# A nanobody against an Actinophytocola plasmid stabilization protein

An arginine on a helix, approached by much of the starting nanobody's CDR3, was the most distinctive residue of this site on the plasmid stabilization protein from Actinophytocola sp. Every structure here was predicted, and every effect on binding was computed from those models rather than measured.

Target sequence: MSDSYSIEFRRSAEKALAKLDGRTRARILRNVAALADDPRPTGVKSLTGEHGLWRIRVGDYRVVYEIRDNELLVLVIRVAHRREVYRKH

Starting nanobody: QVQLQESGGGLVQPGGSLRLSCAASGRTSNILLVSWFRQAPGKEREFVAVAIVASTTIFYADSVQGRFTVSRDDAKNTVYLQMNSLKPEDTAVYYCAIFALGGGGGGYDYWGQGTQVTVSA

Predicted starting complex, target first:
Amino acid sequence: MSDSYSIEFRRSAEKALAKLDGRTRARILRNVAALADDPRPTGVKSLTGEHGLWRIRVGDYRVVYEIRDNELLVLVIRVAHRREVYRKH
Amino acid sequence: QVQLQESGGGLVQPGGSLRLSCAASGRTSNILLVSWFRQAPGKEREFVAVAIVASTTIFYADSVQGRFTVSRDDAKNTVYLQMNSLKPEDTAVYYCAIFALGGGGGGYDYWGQGTQVTVSA
């Protein structure tokens, strides 16, 4: 029995995705859509060291999301260019 | 493998409406997302909308936002594109395309053959 997660987007992530060109948005959404079947794919990073926030890389972009296993939900929190994420260090 | 068939295209006057269908068959349980694209003569293929199977969120190109609506009939494995307030610049061949689980490329895994939409007086 495999668990399948639903995917929701925070409004700020929706707005960020809406501003991208169509090809870039499609590539990111393909990787996000795959989280429904595997919310912790190979190469994912935990941002807090706890079961809070996770990050995947899609080209020059980073997608930050929360996994709510009890709800079978992936909540996409932020989509940002790697330069923006890097500067926040 | 997945086969996609678009239908519903035709000739319509400006301001009119059309509803396109994208019917999927084959291994449809592997479909992760469905996108609509269009291509006018002499132009590059242009993103129109994308729906994620696991989500209720749908993303639209700015040029169609508020006029086009995507819906799904999961029992029929069909995605619809309702096109309202059509303009001559919407004239194009419309394609549906999918990403499937296990696909490996940077592009879409399967495409339909397209359906012609013509908006003219």

Numbering ran sequentially along each chain, with no antibody scheme. That arginine, target Arg30, shared its helix with Ala26, Leu29 and Ala33. Nearby lay a strand carrying Ile7, Glu8 and Phe9, and another helix carrying Glu14 and Leu17. Each round mutated the baseline, the best binder up to that point.

## Round 1: Phe99Leu

Once Phe99Leu was made, the binder was predicted to grip far more loosely than the baseline. In CDR3, phenylalanine had rested against target Arg30. Leucine still touched it and added Ala26, but probably missed the flat face that an aromatic ring offers an arginine.

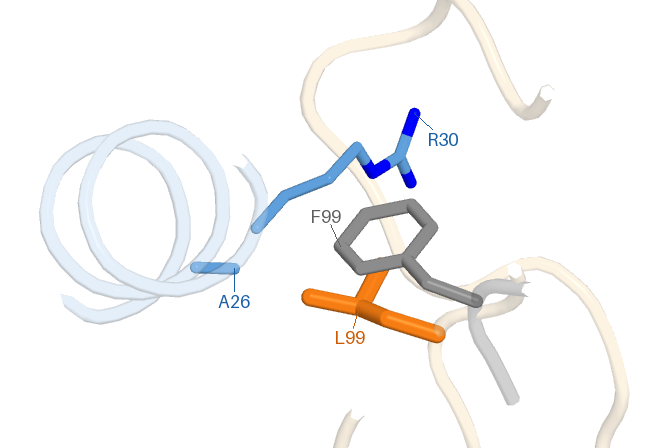
Phe99Leu beside target Ala26 and Arg30, with the old side chain gray, the new one orange and target residues blue. The close-ups each come from a single predicted structure, whose polar contacts are dashed; some don't hold up in repeat predictions, and the text doesn't count them.

## Round 2: Phe99Glu

Phe99Glu was flagged as probably looser than the baseline in the model. Glutamate formed a salt bridge with target Arg30, but binder Gly103 lost its hydrogen bond there, and binder Val50 and Phe59 each lost a hydrophobic contact. Charge pairing apparently could not replace the ring.

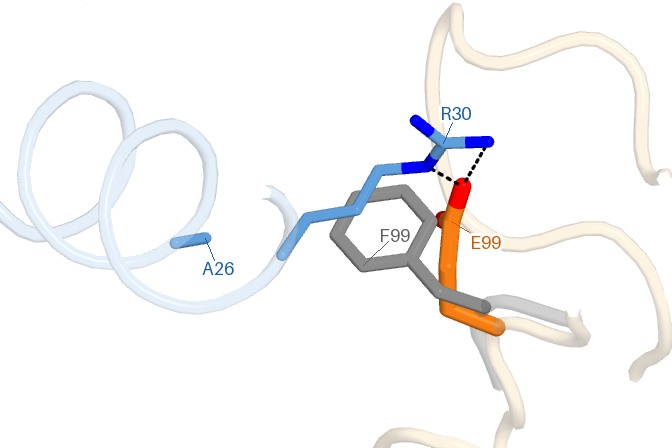
Phe99Glu with target Ala26 and Arg30.

## Round 3: Thr57Ser

For the Thr57Ser variant, predicted affinity declined. This CDR2 threonine had leaned on target Phe9 and Glu14. Serine kept Phe9 and hydrogen-bonded to Glu14, while two CDR3 backbone bonds to target Arg30 disappeared. Threonine's methyl may have helped seat the loop.

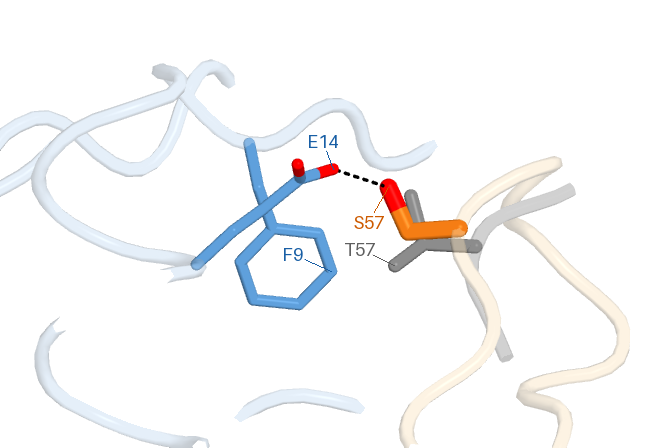
Thr57Ser with target Phe9 and Glu14.

## Round 4: Ile52Val

The Ile52Val variant was expected to bind more tightly and became the baseline. In CDR2, isoleucine had touched target Phe9, Leu29 and Ala33; valine kept the last two. Binder Phe59 traded target Phe9 for Ala18. Contacts were fewer overall, so they did not explain the gain, though a smaller hydrophobic group may have fitted more easily.

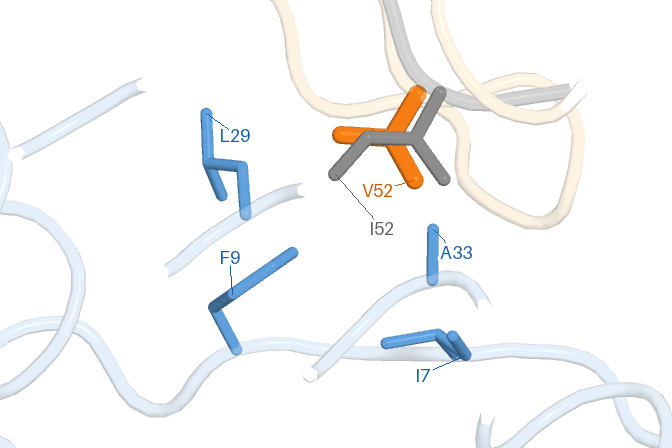
Ile52Val among target Ile7, Phe9, Leu29 and Ala33.

## Round 5: Phe99Tyr

Phe99Tyr, compared with the baseline, produced about equivalent predicted binding and was not kept. Both rings lay against target Ala26 and Arg30, consistent with the aromatic face mattering more than the added hydroxyl.

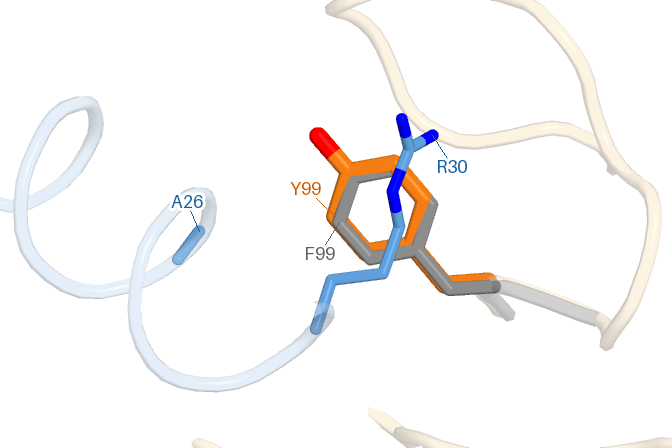
Phe99Tyr with target Ala26 and Arg30.

## Round 6: Gly103Pro

Modelled binding strength for Gly103Pro seemed higher than the baseline's, and the mutation was carried forward. Glycine's backbone had hydrogen-bonded to target Arg30, whereas proline made no lasting contact. Binder Leu33 gained target Ala33, but several other contacts lapsed. Proline may have stiffened the glycine-rich CDR3, something the contacts could not establish.

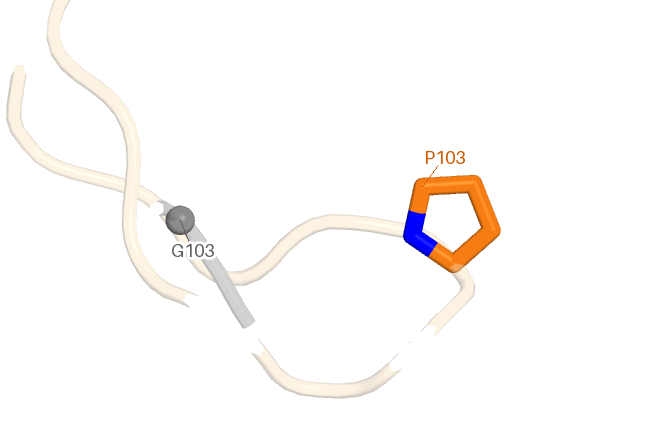
Gly103Pro, with the old binder laid onto the new pose and no target residue close enough to draw.

## Round 7: Ala54Glu

With Ala54Glu in place, the predicted grip was much looser. The CDR2 backbone still hydrogen-bonded to that of target Ile7, but the side chain left Ile7 for Ala36. A long, charged group probably suited this nonpolar spot poorly.

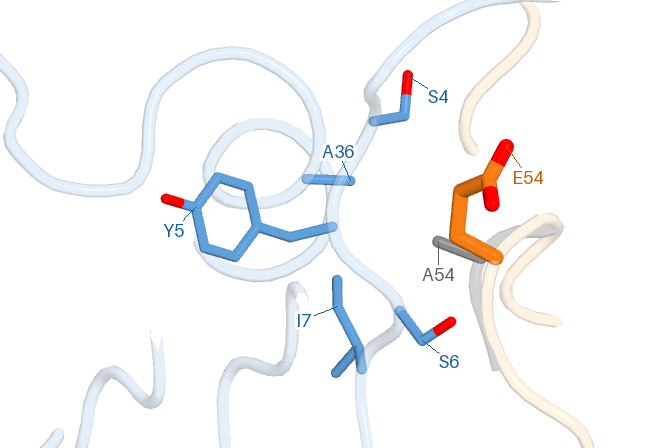
Ala54Glu near target Tyr5, Ser6, Ile7 and Ala36.

## Round 8: Val52Ser

Val52Ser was flagged as probably far looser, with no reliable binding pose predicted. Valine had been touching target Ala33 in a hydrophobic patch, where a small hydroxyl would likely be poorly satisfied.

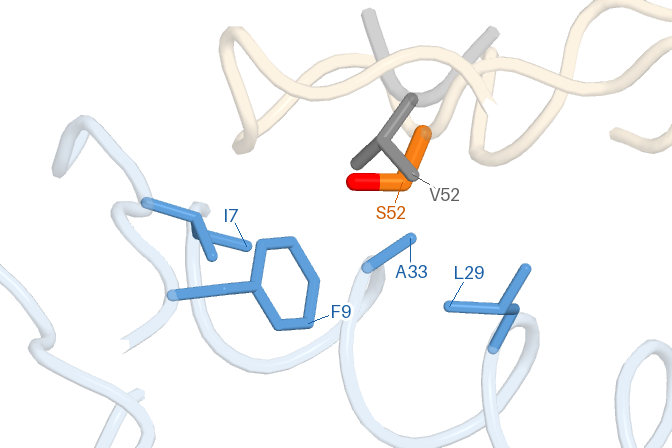
Val52Ser laid onto the earlier design's pose, among target Ile7, Phe9, Leu29 and Ala33.

## Round 9: Ser55Gly and Phe99Tyr

For the variant with Ser55Gly and Phe99Tyr, predicted affinity improved, and both entered the baseline. Serine had touched target Ile7 and hydrogen-bonded to its backbone; glycine only grazed the strand. However, binder Thr56 gained backbone and side-chain hydrogen bonds to target Glu8, and binder Val52 reached Ile7. Tyr99 stayed on target Arg30.

Phe99Tyr alone had been neutral on an earlier baseline, which pointed tentatively to glycine letting CDR2 settle along the strand.

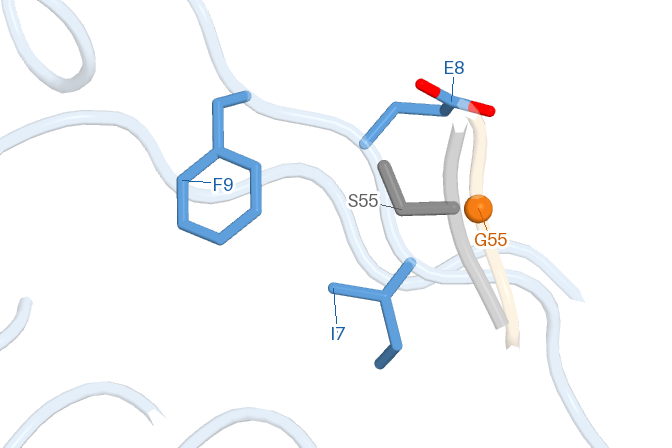
Ser55Gly beside target Ile7, Glu8 and Phe9.

## Round 10: Val52Phe

The Val52Phe variant was expected to bind less tightly than the baseline. The ring kept target Ile7 and Phe9 and added Leu29, Val32 and Ala33, but binder Val50 lost Leu29 and binder Ala54 lost its packing against Ile7. The extra bulk seemed to displace its neighbours.

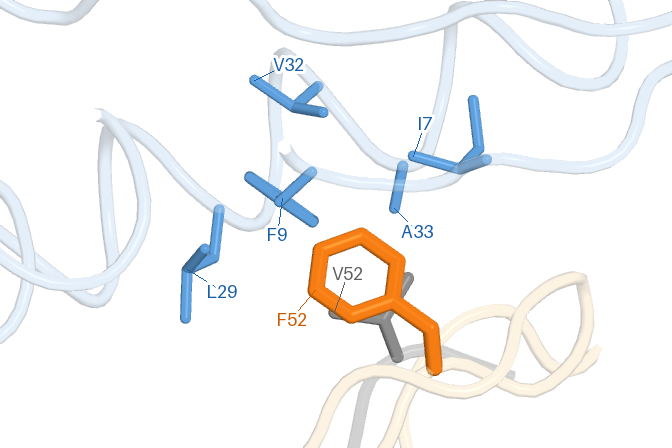
Val52Phe among target Ile7, Phe9, Leu29, Val32 and Ala33.

## Round 11: Gly55Glu

Gly55Glu produced far looser predicted binding, and the complex could not be modelled with confidence. Glycine had only brushed target Ile7 and Glu8. Glutamate may have restricted the turn, been repelled by Glu8, or both.

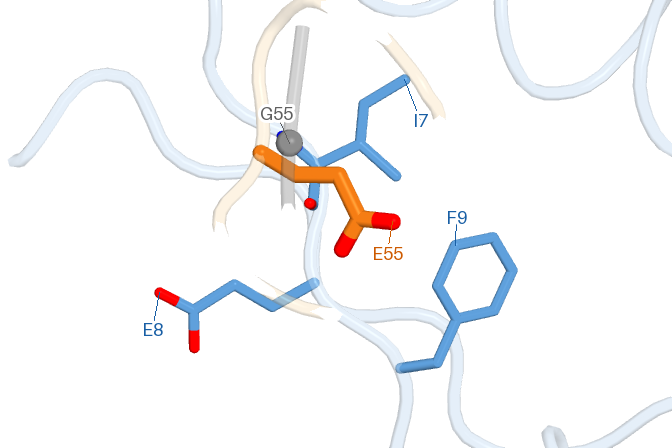
Gly55Glu beside target Ile7, Glu8 and Phe9.

## Round 12: Leu32Trp and Leu33Gly

Computed binding strength with Leu32Trp and Leu33Gly seemed far below the baseline's, and no convincing pose emerged. In CDR1, Leu32 had covered target Ala33 and Ala34, while Leu33 had met target Leu29, Arg30 and Ala33. Added bulk or lost packing could each have spoiled that fit; the round did not separate them.

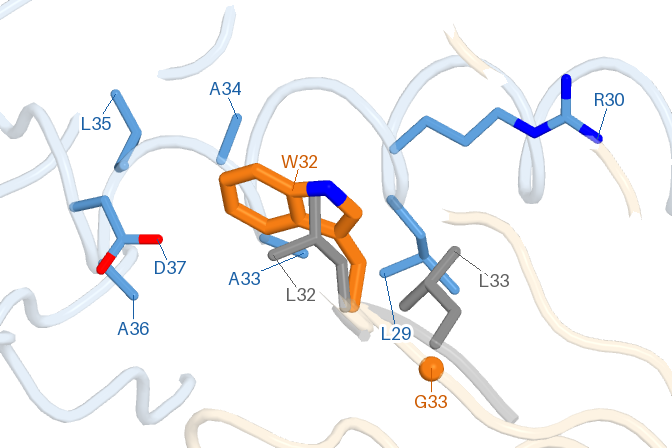
Leu32Trp and Leu33Gly laid onto the earlier design's pose, near target Leu29, Arg30, Ala33 and Ala34.

## Round 13: Thr56Arg and Thr57Pro

Once Thr56Arg and Thr57Pro were made, the modelled grip loosened sharply. Arginine formed a salt bridge with target Glu8 in place of threonine's hydrogen bonds and packing. Proline kept target Phe9 but lost Glu14, and binder Val52 came off the strand. Together they apparently disturbed the seating of CDR2.

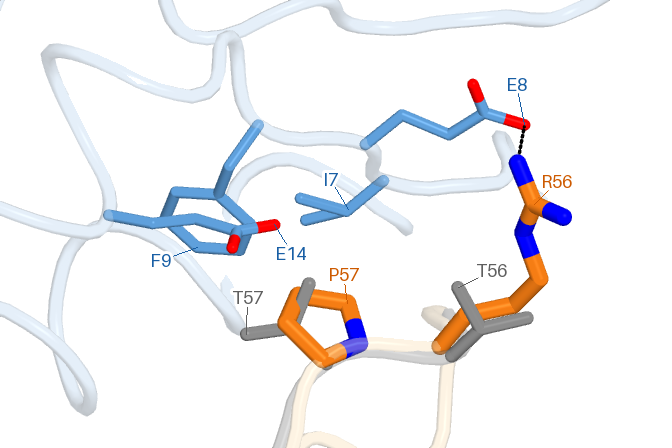
Thr56Arg and Thr57Pro with target Ile7, Glu8, Phe9 and Glu14.

## Round 14: Leu33Phe

Leu33Phe was flagged as probably much looser in the model. The ring kept target Leu29 but exchanged Arg30 and Ala33 for Ala26. Binder Thr57 gained hydrogen bonds to the strand, while binder Leu32, Ala54 and Thr56 each lost packing. The larger side chain seemed to shift the whole fit.

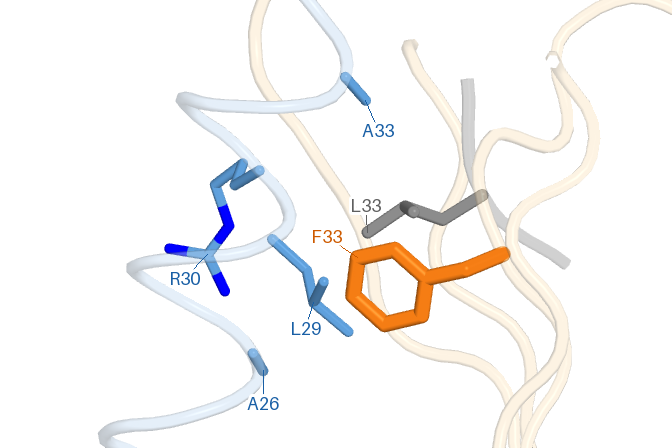
Leu33Phe with target Ala26, Leu29, Arg30 and Ala33.

## Round 15: Ala54Gln and Phe59Leu

For the variant with Ala54Gln and Phe59Leu, predicted affinity declined. Like glutamate earlier, glutamine kept the backbone bond to target Ile7 but moved its side chain to Ala36. At CDR2 position 59, leucine retained target Glu14 and Leu17 without reaching Arg25 or Leu29, as the ring had. Either mutation could have contributed.

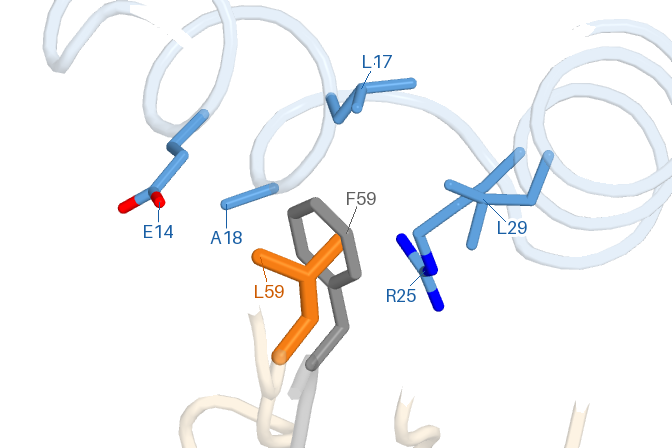
Phe59Leu among target Glu14, Leu17, Ala18, Arg25 and Leu29.

## Round 16: Asn30Arg

The Asn30Arg variant was expected to bind about as well as the baseline and was not adopted. This CDR1 asparagine had scarcely reached target Asp37, and arginine formed a salt bridge with it. At the interface's edge, competition from water probably left that pairing worth little.

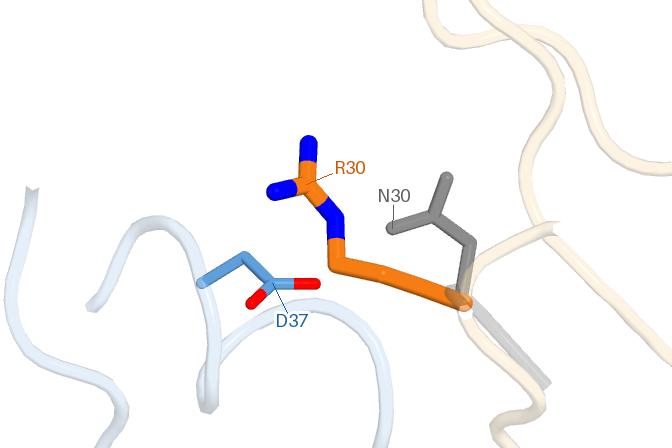
Binder Asn30Arg beside target Asp37.

## Round 17: Tyr99Gln

Tyr99Gln produced looser predicted binding than the baseline. Glutamine made only glancing contact with target Arg30, binder Asp109 lost its salt bridge to that arginine, and binder Leu33 lost target Ala33. The ring may have held Arg30 in position for its other partners.

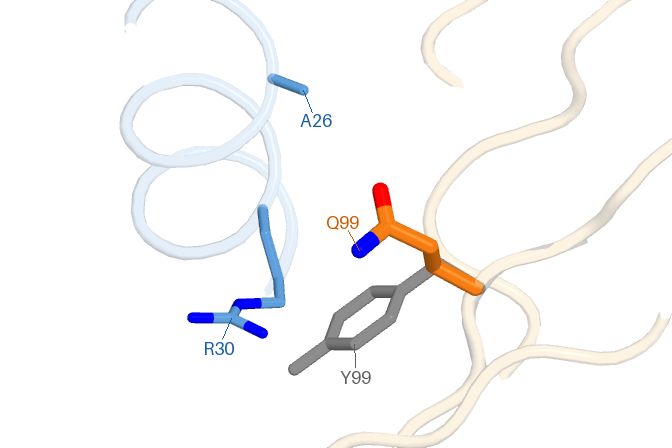
Tyr99Gln with target Ala26 and Arg30.

## The resulting design

The best design was the one from round 9, carrying Ile52Val, Ser55Gly, Phe99Tyr and Gly103Pro. It was predicted to bind far more tightly than the starting nanobody, with a confidently modelled interface.

Final nanobody: QVQLQESGGGLVQPGGSLRLSCAASGRTSNILLVSWFRQAPGKEREFVAVAVVAGTTIFYADSVQGRFTVSRDDAKNTVYLQMNSLKPEDTAVYYCAIYALGPGGGGYDYWGQGTQVTVSA

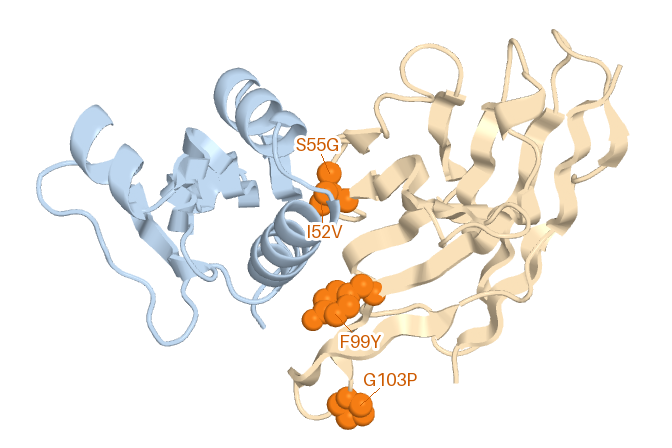
The whole final complex, with the target pale blue, the binder pale orange and side chains that differ from the start as orange spheres.

## What this target wanted from a binder

At target Arg30, the predictions favored an aromatic ring at binder position 99, either phenylalanine or tyrosine, alongside the salt bridge from binder Asp109. Leucine, glutamate and glutamine all fell short of the ring. Proline at binder position 103 was favored despite making no steady contact.

Along the target strand, the predictions favored a compact CDR2. Binder position 52 suited valine, hydrophobic but smaller than isoleucine or phenylalanine, against target Ile7 and Phe9. Binder Ala54 fitted against Ile7, Gly55 probably eased the turn, and Thr56 and Thr57 hydrogen-bonded to target Glu8 and Glu14.

On the helices, the favored design kept binder Leu32 and Leu33 over target Ala33, with binder Phe59 spanning target Leu17 and Leu29, although only Leu33 was tested alone.

The predictions argued against extra bulk at binder positions 33 and 52, serine at 52, and glutamate at 54 or 55. No variant that added a salt bridge improved predicted binding, so close fit appeared to matter more here than extra charge pairs.